# Designing a minibinder for a quorum-sensing-regulated virulence factor

Our target is a quorum-sensing-regulated virulence factor from Alteromonadales: MKGYVAGVVLAVAPLVASAGQTPFERELSVALSQSVVEMNAGLPMELDEETRLDSVTTVRNLMVYNNTLVNYSADELDVDRLEEALAETVIGPLCSNAGLNTFVDLGVEMVYRYFGKDGVFVTELSKDMATCRKP

And here is our starting minibinder, 73 residues long: MKTKEEIEKIAEEITKAYEKRIAELKEEAKKLGMTPEEYKEARKRILIELLKENAKDLIDIMSSPEELYNKLK

In silico complex, binder last:
Amino acid sequence: MKGYVAGVVLAVAPLVASAGQTPFERELSVALSQSVVEMNAGLPMELDEETRLDSVTTVRNLMVYNNTLVNYSADELDVDRLEEALAETVIGPLCSNAGLNTFVDLGVEMVYRYFGKDGVFVTELSKDMATCRKP
Amino acid sequence: MKTKEEIEKIAEEITKAYEKRIAELKEEAKKLGMTPEEYKEARKRILIELLKENAKDLIDIMSSPEELYNKLK
């Protein structure tokens, strides 16, 4: 007899077999959660003279990169110009970065968040890496 | 703070690991006569392993700090 099976485990069968979730989607979410623990151990990290990566968070298939622009408060930034720069320099190269092929295949969505030095949210941009797959 | 050259080298190493593991799986799939579904499941497992193995290095290649810095001037 499996006393382990008689515990809370009986409630978990719907979790794995739910109509809206596959075992893979659950496994990916767990793997991302484990990975961000390891990523955060090395953070905060200065990326350049303007940008510090503070933390990485995840939910489902999203990975959220929380950055601070260390030289500007949020109200000093031209958000439209910043979004154009981010689209070009951060989002645009993602499909061409072969180092991210694992994310393309896994279907990770990359979310880049930016805060001013005052801790106030500025903007975010995202890319569903599955869209890098050829039609 | 890593240089562009250091980041590109990390991306190259991750890419090589991905390509090697996928090529090895394809050869094994032929030898074992895997069905498409068996191959698909094995591939998913390899991708999860690569994600875990490269977690710290993946953070470095997800950023393009030099390009953004130049645009904010």

Let's walk across the site. The binder's second helix lies along a largely hydrophobic surface that includes target A31, L32, M39, F103 and L106. Its first helix meets the target loop around G99 and the nearby D105, while its third reaches target A85 and L86.

Every structure and outcome here is a computed prediction, untested by experiment. We compare each candidate with the parent, meaning the best design so far, and substitutions are always in the binder.

## 1. A11F

The binder bearing A11F is predicted to stick to the target far worse than the parent. Binder A11, in the first helix, just grazes target N97 and G99. With phenylalanine there, the binder cannot be placed reliably, so we can only suspect that the ring lacks room beside this loop.

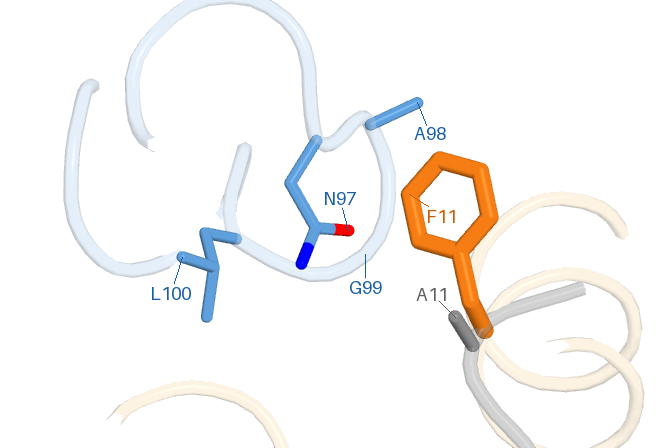
A11F laid onto the parent's pose, with the old side chain gray, the new one orange, and target N97, A98, G99 and L100 blue. Here and below, any dashes link polar atoms that lie close in one sampled model; the text follows the consensus of the predictions, so the two can differ.

## 2. I14Y+K52F

So, I14Y+K52F versus the parent: predicted binding is far weaker. In the first helix, tyrosine keeps I14's contact with target G99 and adds a hydrogen bond to T102. In the second, phenylalanine rests against target Q34, giving up K52's hydrogen bond to it and its contact with A31. Binder I48 also loses target L28 and L106. New contacts, including a salt bridge from binder R45 to target E27, apparently don't compensate, and we can't blame either substitution alone.

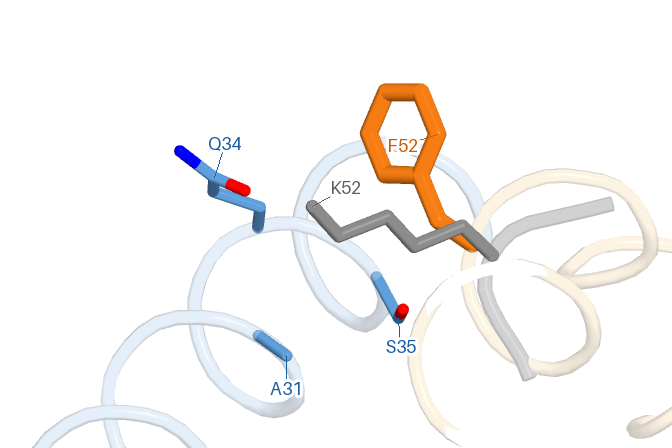
K52F beside target A31, Q34 and S35.

## 3. Y18R

If we make Y18R, the binder is expected to bind far less strongly. Y18, in the first helix, lies against target N101, T102 and D105 and hydrogen-bonds to D105. You might think arginine would suit that aspartate, but no dependable pose emerges. The aromatic ring probably supplies a fit that charge cannot replace.

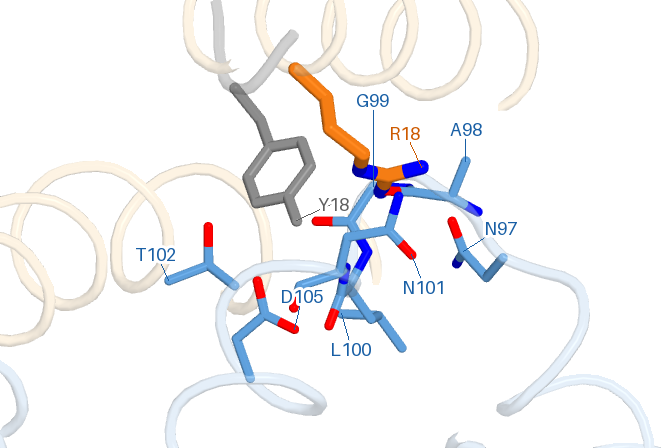
Y18R laid onto the parent's pose, near target N101, T102 and D105.

## 4. L51F

With L51F, the modelled binder holds the target less well than the parent does. L51, midway along the second helix, nestles among target A31, L32, F103 and L106. Phenylalanine trades A31 and L106 for S35 and M39, and binder Y18 and I59 lose target T102 and M45, respectively. This patch seems to care about shape as well as greasiness.

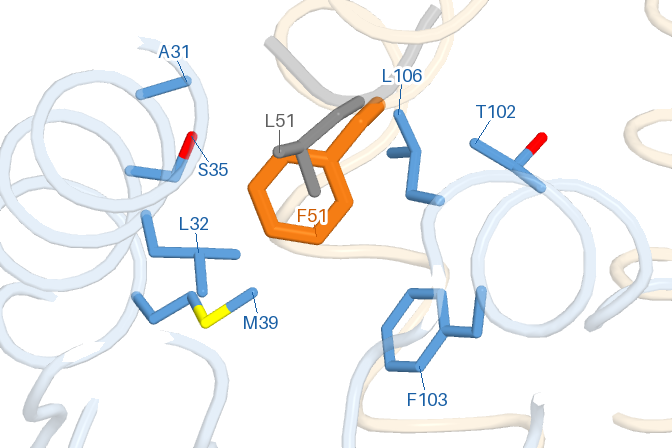
L51F among target A31, L32, S35, M39, F103 and L106.

## 5. D60Y

Now D60Y against the parent: this candidate is predicted to bind tighter. D60, late in the second helix, hardly reaches target M45, whereas tyrosine settles against it. An aromatic ring is plausibly a better partner for methionine than a carboxylate is. Although binder M1 loses target D48 and binder A55 loses target M39, we carry D60Y forward.

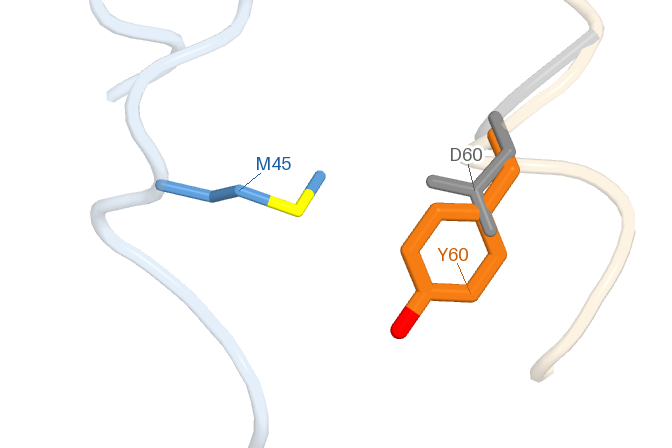
D60Y beside target M45.

## 6. I14Q

Give this new parent I14Q, and we expect it to bind less strongly. Isoleucine leans on target G99, while glutamine finds no lasting partner. Glycine leaves the loop's backbone exposed, and a hydrophobic side chain may cover it better. Contacts gained by binder S63 and P65 don't rescue the candidate.

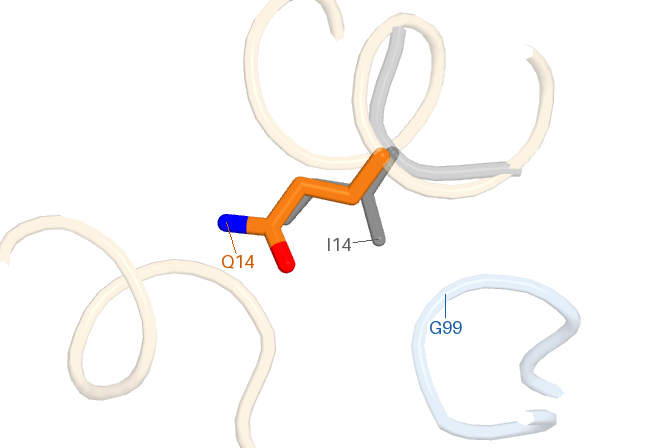
I14Q beside target G99.

## 7. I61F

The binder carrying I61F is computed to stick far worse than the parent. I61, near the end of the second helix, touches target G99 and L100 and makes a backbone hydrogen bond to N97. Phenylalanine contacts the same residues without that bond. Is the trouble the missing bond or the added bulk? This candidate alone can't tell us.

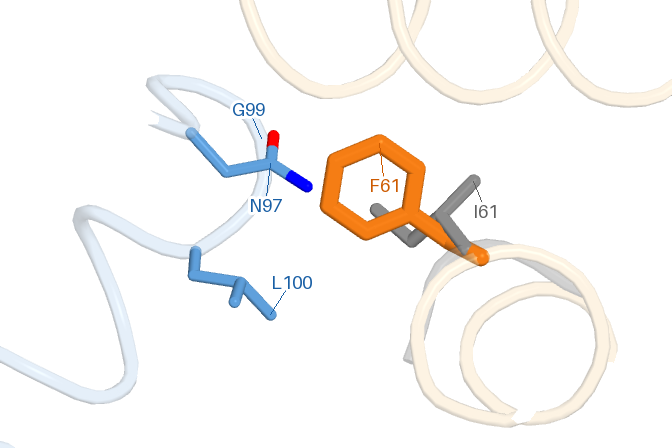
I61F beside target N97, G99 and L100.

## 8. I61L

So, I61L versus the parent: predicted binding is about the same. Leucine keeps target G99 and L100, and binder M1 regains target D48. The hydrogen bond to target N97 disappears here too, which suggests that phenylalanine's problem is its size or shape. We keep I61.

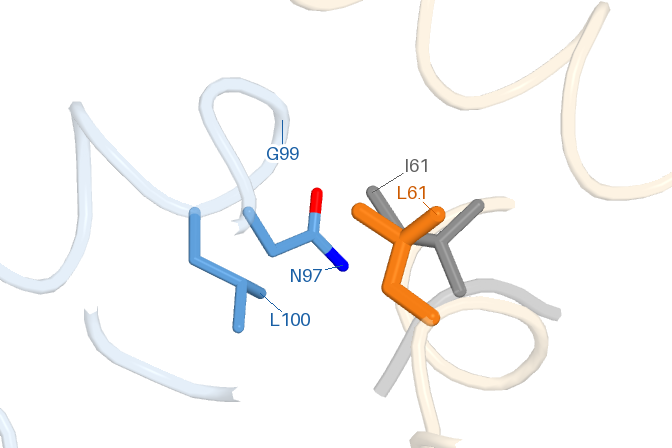
I61L beside target N97, G99 and L100.

## 9. L58G

If we introduce L58G, expected binding falls steeply. L58, in the second helix, rests against target F103, and with glycine there is no trustworthy placement of the binder. Glycine removes the side chain and tends to loosen helices, so either effect could be responsible.

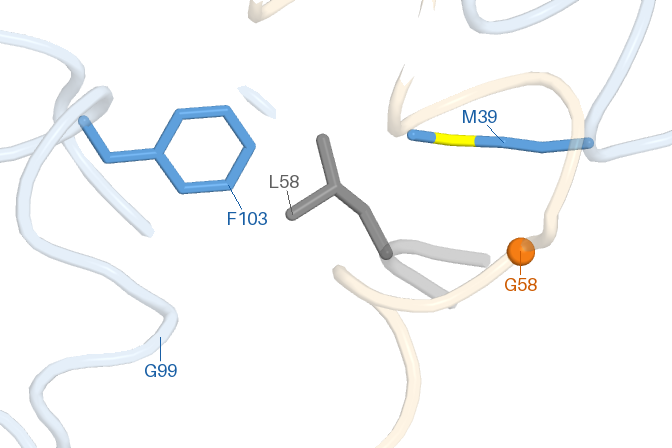
L58G laid onto the parent's pose, near target M39, G99 and F103.

## 10. M1L+A11L

The binder bearing M1L+A11L is predicted to hold on about as well as the parent. Before and after, binder position 1 only brushes the target around E46, and position 11 only skims the G99 loop. Binder I61 loses target G99 at no evident net cost. In this pairing, position 11 tolerates leucine, but neither substitution is kept.

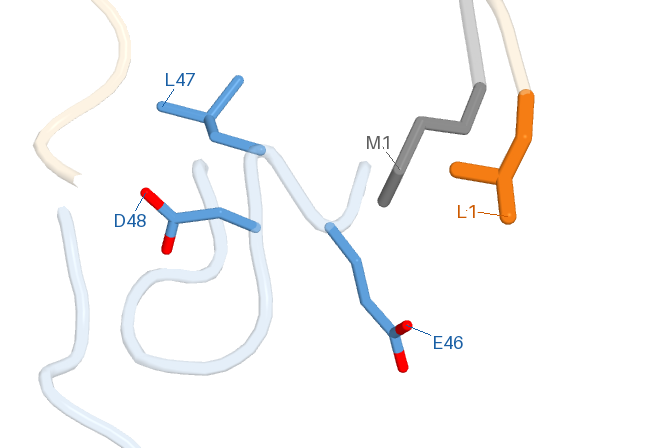
M1L near target E46, L47 and D48.

## 11. M62A+E66S

Next, M62A+E66S against the parent: modelled binding is tighter. At the end of the second helix, alanine keeps M62's contact with target Y65 and restores a backbone hydrogen bond to target Y112, seen in the starting design. Meanwhile, binder I61 loses its bond to target N97.

In the following loop, E66 only grazes target D48, and serine likewise makes just light contact, with target D48, T51, T89 and V90. Alanine may let the backbone settle, or removing glutamate may ease repulsion from D48. We can't separate these effects, and both substitutions join the parent.

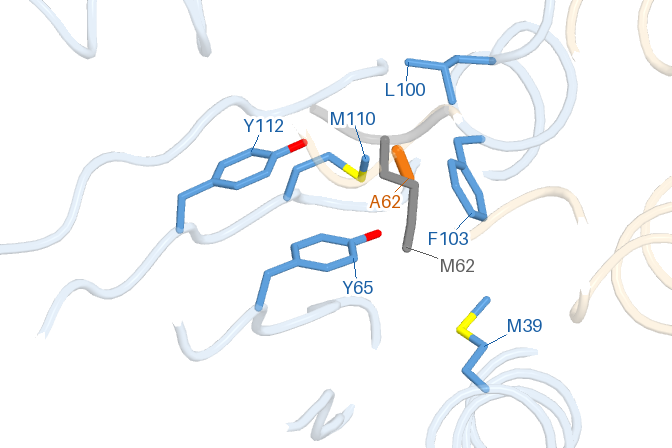
M62A among target M39, Y65, L100, F103, M110 and Y112.

## 12. L51E

Make L51E, and the binder is expected to bind less strongly. Glutamate keeps target L32 and L106 and hydrogen-bonds to S35, but loses A31 and F103. Binder I61 regains its bond to target N97. Putting a charge into this hydrophobic patch probably costs more than those bonds repay.

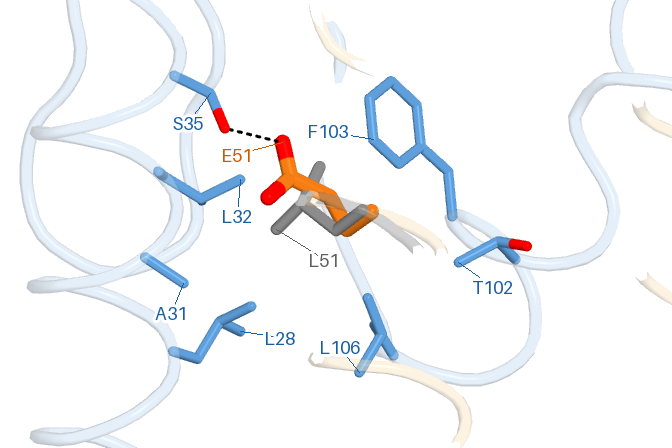
L51E among target A31, L32, S35, F103 and L106.

## 13. K56R

With K56R, the binder is computed to stick about as well as the parent. K56, in the second helix, lies against target E38, while arginine only brushes E38 and A41. The positive charge remains, and close packing here seems to matter little. We stay with lysine.

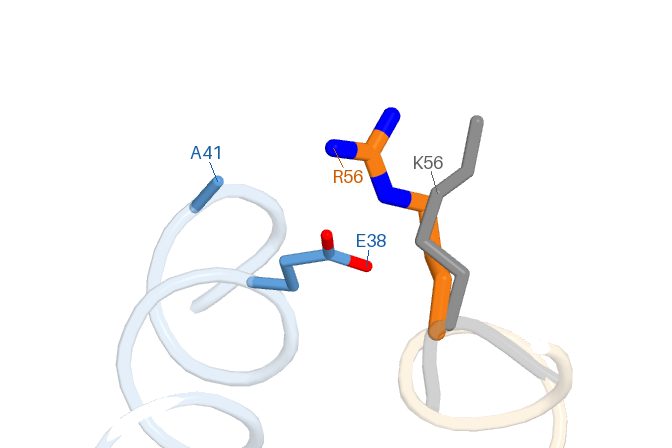
K56R near target E38 and A41.

## 14. I14A+L51F

So, I14A+L51F versus the parent: predicted binding is far weaker. Alanine scarcely reaches target G99, which isoleucine covers, and phenylalanine again loses target A31 while gaining S35. L51F alone costs less, hinting that I14A adds to the damage, though that comparison involves an earlier parent.

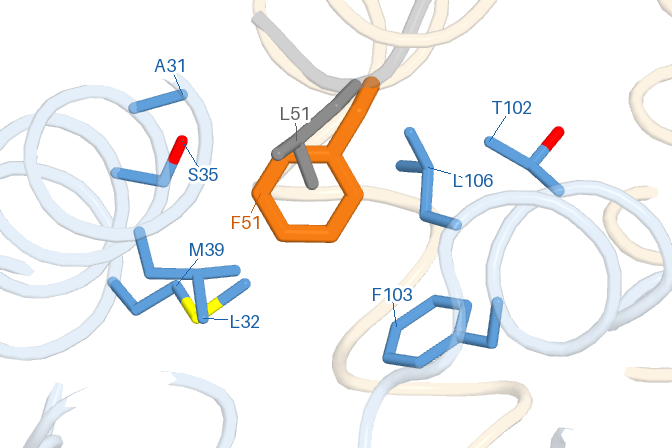
L51F with target A31, L32, S35, F103 and L106.

## 15. K52E+E67L

If we make K52E+E67L, the binder is expected to bind about as strongly. K52's contact with target A31 gives way to glancing contacts with A31, Q34, S35 and E38. Binder loop position 67 hardly meets target D48 with either side chain. Both positions look peripheral, though their effects could cancel. The parent stands.

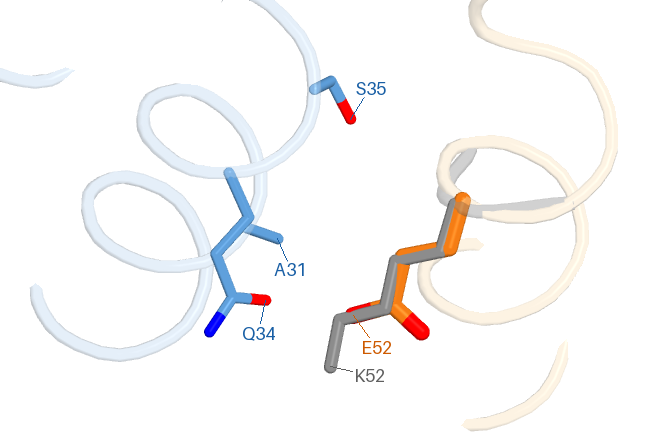
K52E beside target A31, Q34 and S35.

## 16. I14D

The binder bearing I14D is predicted to stick far worse than the parent. Like glutamine, aspartate loses target G99 and finds no stable alternative. Elsewhere, binder L58 gains target M39, but binder M1 and I59 lose target L47 and L53, respectively. Aspartate's charge and poor fit to helices may explain the larger penalty.

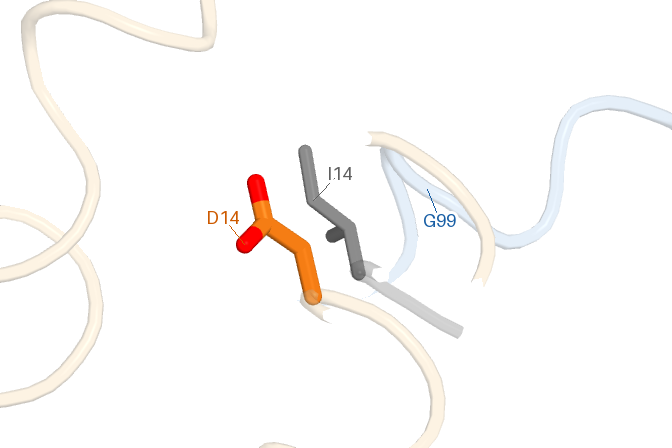
I14D beside target G99.

## What this target wants

Our best design is candidate 11, carrying D60Y+M62A+E66S. Its interface is modelled with confidence, and its predicted binding is far better than the starting design's.

Here is its sequence: MKTKEEIEKIAEEITKAYEKRIAELKEEAKKLGMTPEEYKEARKRILIELLKENAKDLIYIASSPSELYNKLK

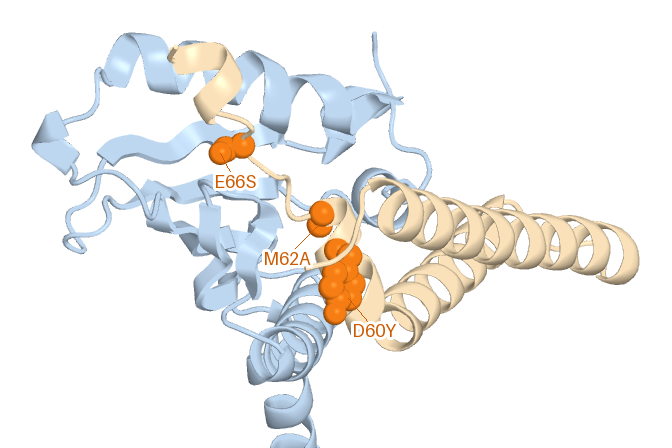
The final complex, with the target pale blue, the binder pale orange, and the side chains of D60Y+M62A+E66S as orange spheres.

So what should you take away? The predictions favor an aliphatic core on the binder's second helix: L51 among target A31, L32, F103 and L106, L58 against target F103, and isoleucine or leucine at 61 beside target G99 and L100. Binder L47, I48 and I59 extend that surface, though no candidate varies them. On the first helix, they favor I14 over target G99 and Y18 hydrogen-bonded to target D105.

The predicted gains come around the end of the second helix, from tyrosine at 60 against target M45 and from small residues at 62 and 66, taken together. Binder positions 1, 56 and 67 appear more forgiving. And the predictions steer us away from phenylalanine at 11, 51 or 61, glutamine or aspartate at 14, arginine at 18, glutamate at 51 and glycine at 58.